A histidine on a strand of the target, a VOC domain-containing protein, lay where the nanobody's CDR1 and CDR2 loops met, offering a ring suited to both packing and hydrogen bonding.

Target sequence: MPGFASLAMLNLDAEDPAALATFYSQVLGWDVLHSTAEYAMIGDGSTSIGFGQVPGYSAPGWPGETTPKRYHLDFYVDDLDKAEEQALALGATKPSEQPTPDRWRVLLDPAGHPFDICLRS

Starting nanobody: EVQLVESGGGLVQPGGSLRLSCAASGFTLSLSAMSWVRQAPGKGLEWIGRIYVLGNTKYNPSLQSLVTISRDNSKNTLYLQMNSLRAEDTATYYCARLEVEYPHIKDYWGQGTTVTVSS

A model of the two together, with the target as the first chain:
Amino acid sequence: MPGFASLAMLNLDAEDPAALATFYSQVLGWDVLHSTAEYAMIGDGSTSIGFGQVPGYSAPGWPGETTPKRYHLDFYVDDLDKAEEQALALGATKPSEQPTPDRWRVLLDPAGHPFDICLRS
Amino acid sequence: EVQLVESGGGLVQPGGSLRLSCAASGFTLSLSAMSWVRQAPGKGLEWIGRIYVLGNTKYNPSLQSLVTISRDNSKNTLYLQMNSLRAEDTATYYCARLEVEYPHIKDYWGQGTTVTVSS
């Protein structure tokens, strides 16, 4: 049976939504659809990601016992080493804990959100 | 309040050119993706193209050689340049801020401006 709802968008909290939108637009090759100090949005024509300003924003802290990875994005890439290098050049950082580094890696975006790059194959 | 007002329509001969304007108020036009859409008499809506926040554009492939979307941020105005007009380009032309499917951002449409291509 079809569901009664459809997914509209994923939204990420940020201190600087425009900067975070720029980061992900470059990671994905998506267009910036909206960009203000309070809210920004990117999309590819089918899917959108939004970024909302949170006063007093603090990074979620991963890995951590009291600050779990709540929600995160997973991206397919063709080459983990190349994609990691590109993400780091754009302002991502890499935590030392990597459970399965041959198949997927955890990076932090410029706002400290964990996200995964996953080998497509 | 957000408003979009198109102008510049009218009667034009086949092969002619026309530039439509869309004056925006109530928001900063350059901070949102903006679209042009048209509706020929008795037909459905046809997407023409979109200009995005960073100034890049994408067009309906069937129209891309005939149209150019631009904007003037100092006038908060969106433009549609149309060239080599044909009878099938007769339509009402709308500008829109189509914040597709997200409930916090409402779709806004202008009233439309009518272009008639006729000898």

All structures and binding effects described here were computed, and none was checked by experiment. Residues are numbered sequentially along each chain, not by an antibody scheme.

That histidine, target H34, hydrogen-bonded to binder S32. Binder L31, A33 and V53 paired backbone to backbone with target S35, L33 and V32, respectively, while binder Y52, N56 and K58 gathered around target D31. This design was the first baseline.

The modeled complex suggested that V53L, in CDR2, greatly loosened binding. The valine had packed against target V32, L33 and H34, whereas the leucine mutant could not be placed reliably. The longer side chain probably did not fit where the backbones paired.

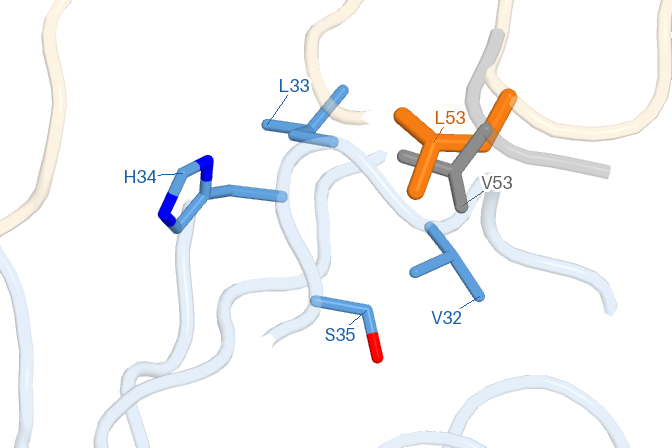
V53L beside target V32, L33, H34 and S35, with the old side chain gray, the new one orange and target residues blue. Only one of the repeated predictions is pictured each time, with dashes for its possible hydrogen bonds; the discussion ignores those that don't recur across predictions.

With N56K, predicted affinity stayed about the same. A hydrogen bond from CDR2 to target D31 became a salt bridge, but binder L31 lost contacts with target H34 and T36, and binder V53 with target L33. These changes may have canceled out, and the baseline stood.

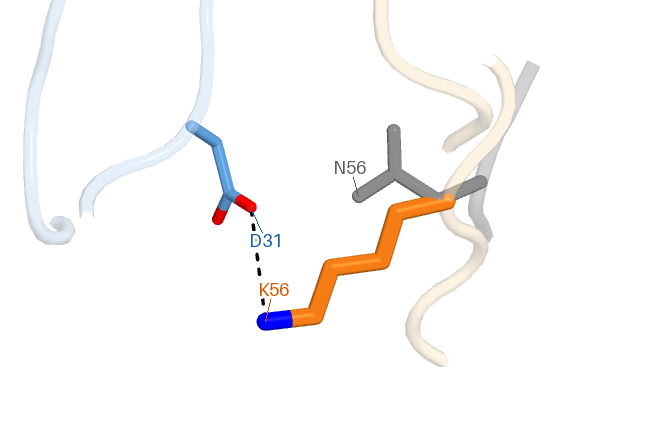
N56K beside target D31.

Once V53Y+N56Y was in the sequence, expected affinity was far lower. No dependable binding mode replaced the valine's strand packing and the asparagine's bond to target D31. Crowding at binder position 53 would agree with the leucine result, although neither tyrosine was isolated.

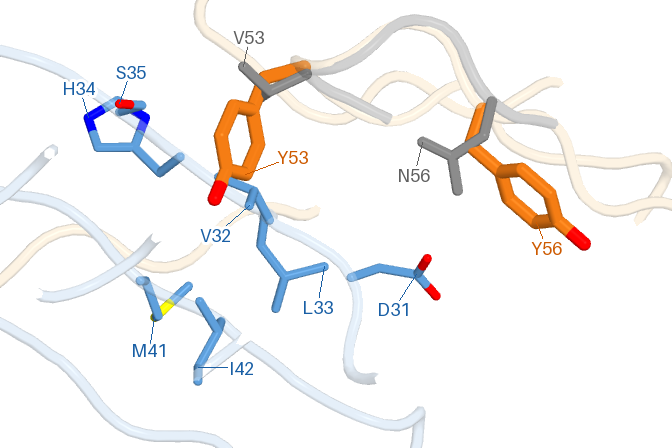
V53Y+N56Y laid onto the baseline's pose, with target D31 through S35, M41 and I42.

K58L+I105Y was predicted to be far worse than the baseline. It removed a salt bridge to target D31 and enlarged a CDR3 residue that had grazed target M41. The mutant's position on the target was uncertain, and either mutation could have been responsible.

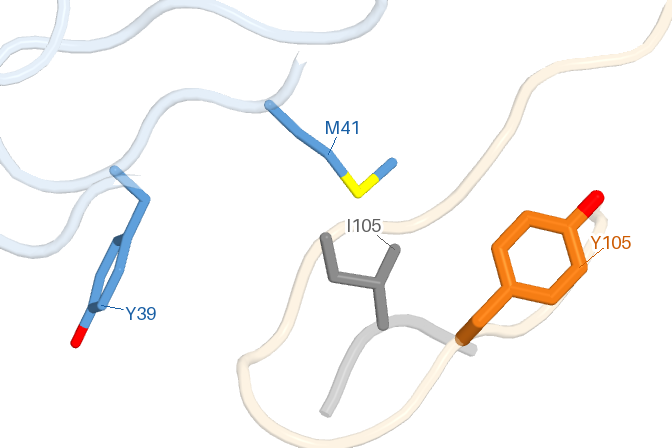
I105Y beside target Y39 and M41.

Modeling indicated that L31V+Y52P+K58R tightened binding. Valine kept leucine's contacts, and arginine kept the salt bridge to target D31. Proline gave up packing against target L33, which binder R50 took over, while binder L54 gained a backbone bond to target V32. No single mutation could be credited, and all three entered the baseline.

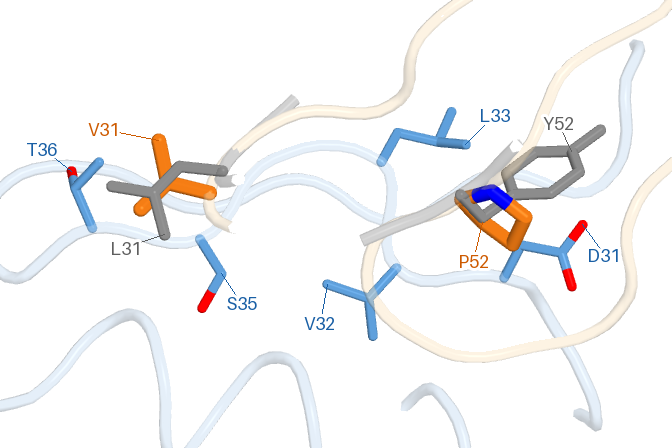
L31V and Y52P beside target D31, V32, L33, S35 and T36.

For the reversion P52Y, computed affinity improved. Tyrosine again lay against both target D31 and L33, and the contacts of binder R50, L54 and N56 returned to their earlier pattern. The ring apparently covered this surface better than proline, implying that the previous gain came from L31V, K58R or both. This mutant became the baseline.

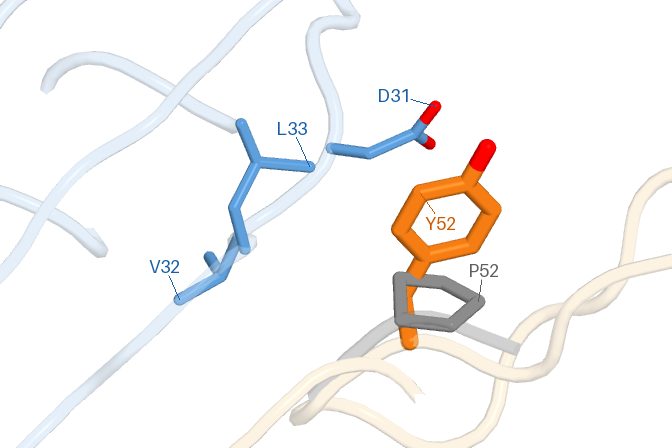
P52Y beside target D31, V32 and L33.

With V31D+S32D in CDR1, predicted affinity was higher, and both mutations were carried forward. Binder position 31 still paired with the backbone of target S35 and packed against T36, while binder position 32 still hydrogen-bonded to target H34. These unchanged contacts did not explain the gain, though a carboxylate may be a stronger partner for histidine than a hydroxyl.

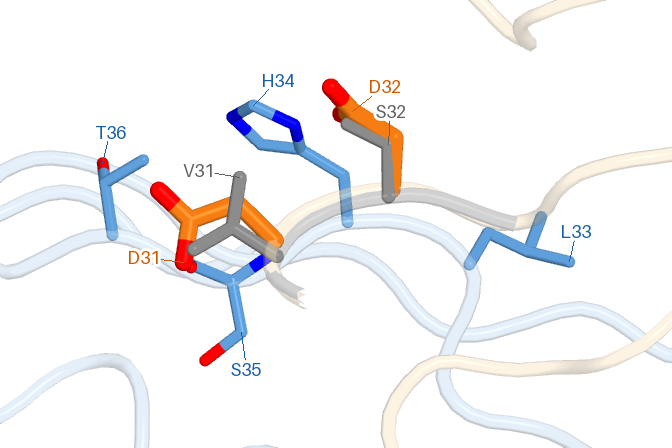
V31D+S32D beside target L33, H34, S35 and T36.

Against this baseline, D31Y+Y52D was computed to bind less well. Binder position 31 kept its contacts, but binder D52 lost the packing against target L33 and brought a negative charge close to target D31, which also lost its bond to binder N56. These costs plausibly outweighed the new polar contacts, including a salt bridge from binder R50.

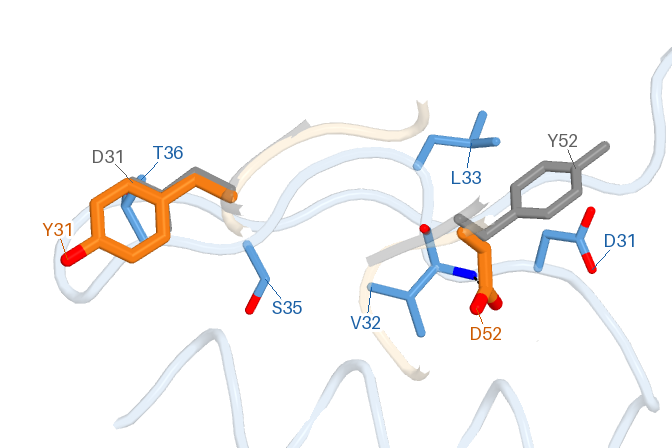
D31Y+Y52D beside target D31, V32, L33, S35 and T36.

The model suggested that D31Y+R58K+K106E weakened binding greatly. The contacts offered no clear reason: tyrosine retained those with target S35 and T36, lysine still bridged to target D31, and binder position 106 had no lasting contact before or after.

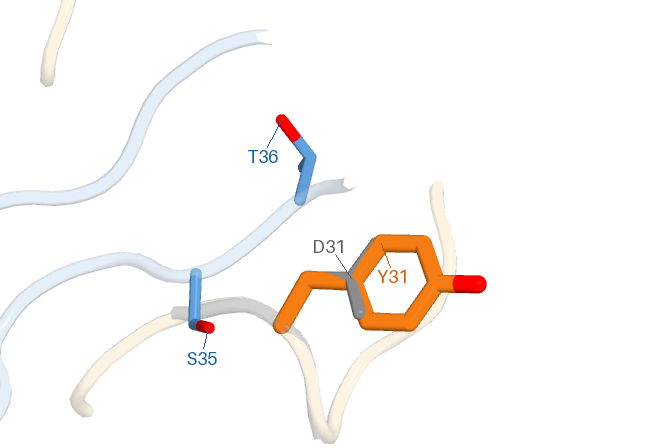
Binder D31Y beside target S35 and T36.

For N56Y+P103W, predicted affinity fell sharply. In CDR3, tryptophan packed against target N11 and Y39, where proline had only brushed M9. In CDR2, however, tyrosine gave up the hydrogen bond to target D31. Either that loss or the added bulk may have outweighed the new packing.

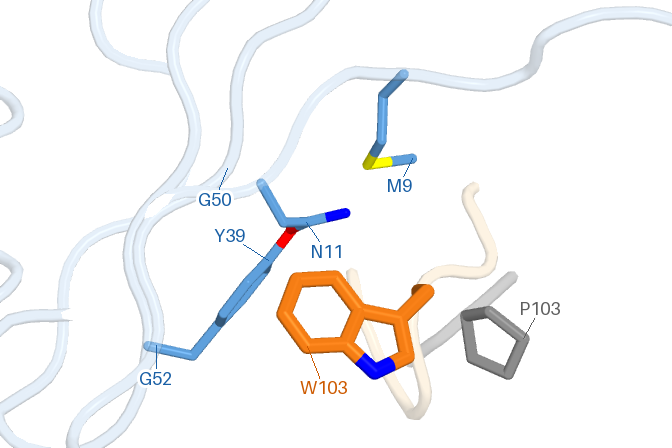
P103W beside target M9, N11, Y39, G50 and G52.

Once L98Y was introduced, expected affinity was lower. This CDR3 leucine had rested against target L33, whereas tyrosine made no persistent contact. An aliphatic side chain seemed to suit that nonpolar patch better than a larger, rigid ring.

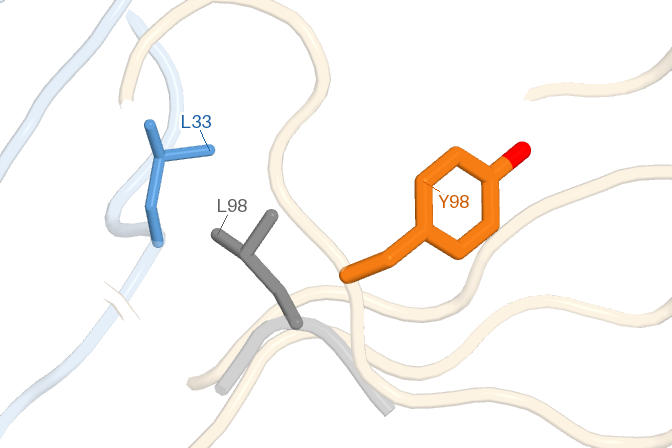
L98Y beside target L33.

D31Y+D32Y fared far worse than the baseline in the predictions. Binder Y32 lay against target H34 without the aspartate's hydrogen bond, and binder E99 bonded to the histidine instead. Binder V100 lost its packing with target H34 and Y39, as did binder Y102 with target Y39, suggesting that bulk in CDR1 had disturbed CDR3.

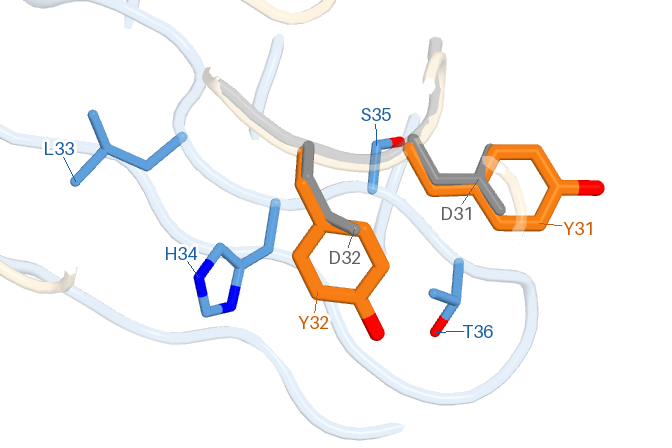
D31Y+D32Y beside target L33, H34, S35 and T36.

In the modeled complex, D31N+Y52I+V53D loosened binding greatly. No trustworthy pose emerged, so the new contacts were unknown. A charge in the valine's closely packed position was a likely cost, but the lost ring at binder position 52 or the CDR1 mutation could also have contributed.

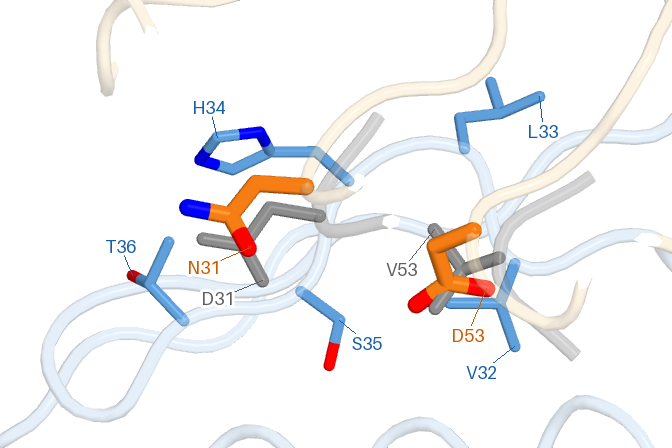
V53D and D31N beside target V32 through T36.

With D31E+V53W, computed affinity dropped steeply, and the nanobody again lacked a reliable placement. The baseline valine nestled against target V32 through S35, probably leaving little room for tryptophan. This agreed with the other mutants at binder position 53, although the glutamate's share was unresolved.

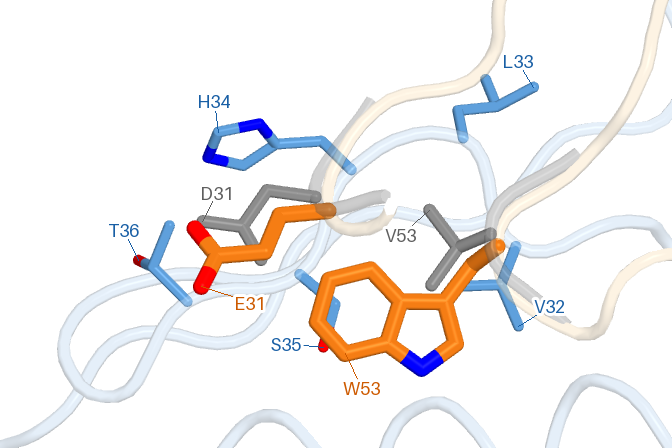
V53W and D31E laid onto the baseline's pose, with target V32 through T36.

After A33W+P103L was introduced, predicted affinity was much lower. Tryptophan preserved alanine's backbone bond and packing with target L33, but binder position 103 lost its light touch on target M9, and binder I105 came away from target M41. Either mutation might have shifted CDR3.

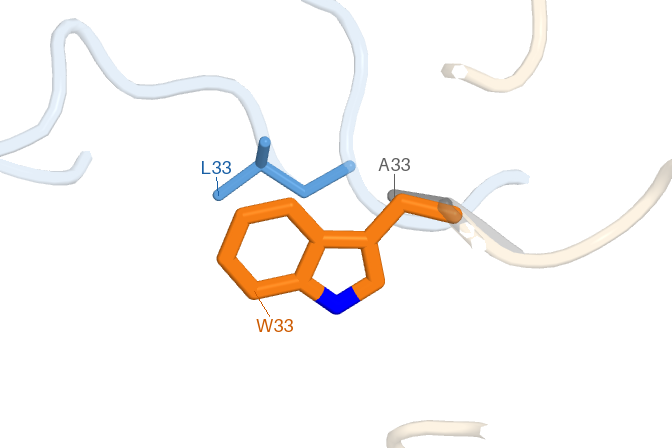
A33W beside target L33.

D32L alone was predicted to bind far more weakly than the baseline. Leucine packed against target H34 but could not hydrogen-bond to its ring, and new packing between binder I105 and target M9 did not compensate. Together with the earlier tyrosine, this pointed to a need for a polar partner beside the histidine.

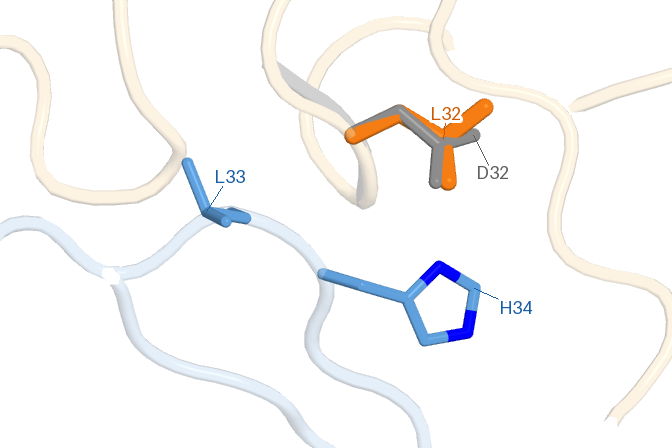
D32L beside target L33 and H34.

Modeling suggested that R58K+P103N loosened binding. Lysine retained the salt bridge to target D31, while asparagine packed against target M9 and hydrogen-bonded to N11, so the contacts did not account for the decline. Arginine's broader charged group or proline's rigidity may have mattered.

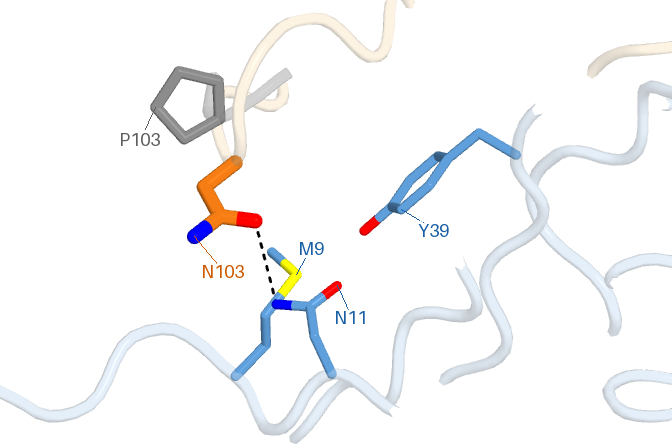
P103N beside target M9, N11 and Y39.

With Y52F, predicted affinity was roughly maintained. Phenylalanine covered target D31 and L33 as tyrosine had, suggesting that the ring did the work and the hydroxyl added little. The baseline kept its tyrosine.

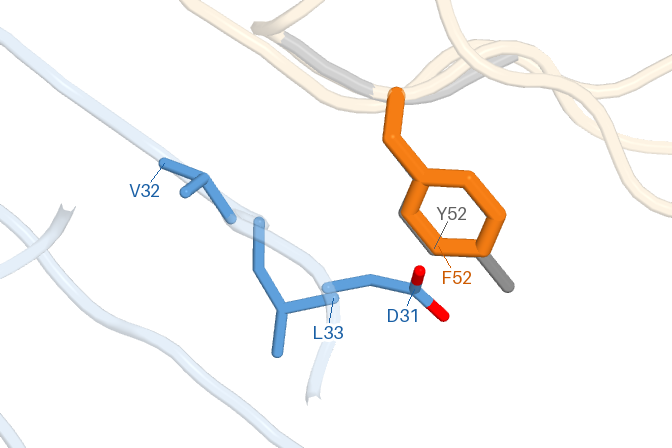
Y52F beside target D31, V32 and L33.

The best design overall differed from the start by L31D+S32D+K58R. It was predicted to bind far better, with moderate confidence in its modeled interface.

Final nanobody: EVQLVESGGGLVQPGGSLRLSCAASGFTLSDDAMSWVRQAPGKGLEWIGRIYVLGNTRYNPSLQSLVTISRDNSKNTLYLQMNSLRAEDTATYYCARLEVEYPHIKDYWGQGTTVTVSS

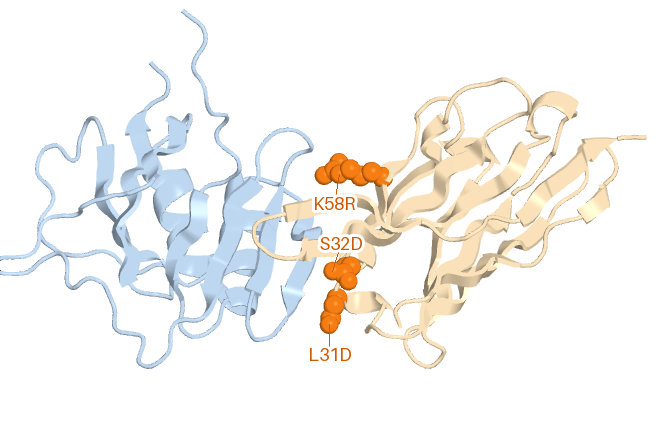
The final complex, with the target pale blue, the binder pale orange and side chains that differ from the start as orange spheres.

The predictions favored a binder that followed the target's strand closely, with positions 31, 33 and 53 supplying the backbone pairing. They preferred a compact valine at binder position 53, an aromatic ring at 52 and leucine at 98, all against target L33 or its neighbors. They also favored aspartates at binder positions 31 and 32, introduced together, with the latter hydrogen-bonding to target H34. Target D31 was well served by arginine at binder position 58 and asparagine or lysine at 56, while binder V100, Y102 and I105 covered the patch formed by target M9, Y39 and M41.

The same predictions argued against enlarging binder V53 or giving up the hydrogen bond from binder D32. Less certainly, because the evidence came from combined mutations, they disfavored negative charge at binder positions 52 and 53, bulky rings at 31, 33 and 56, and replacement of P103, even where it added contacts.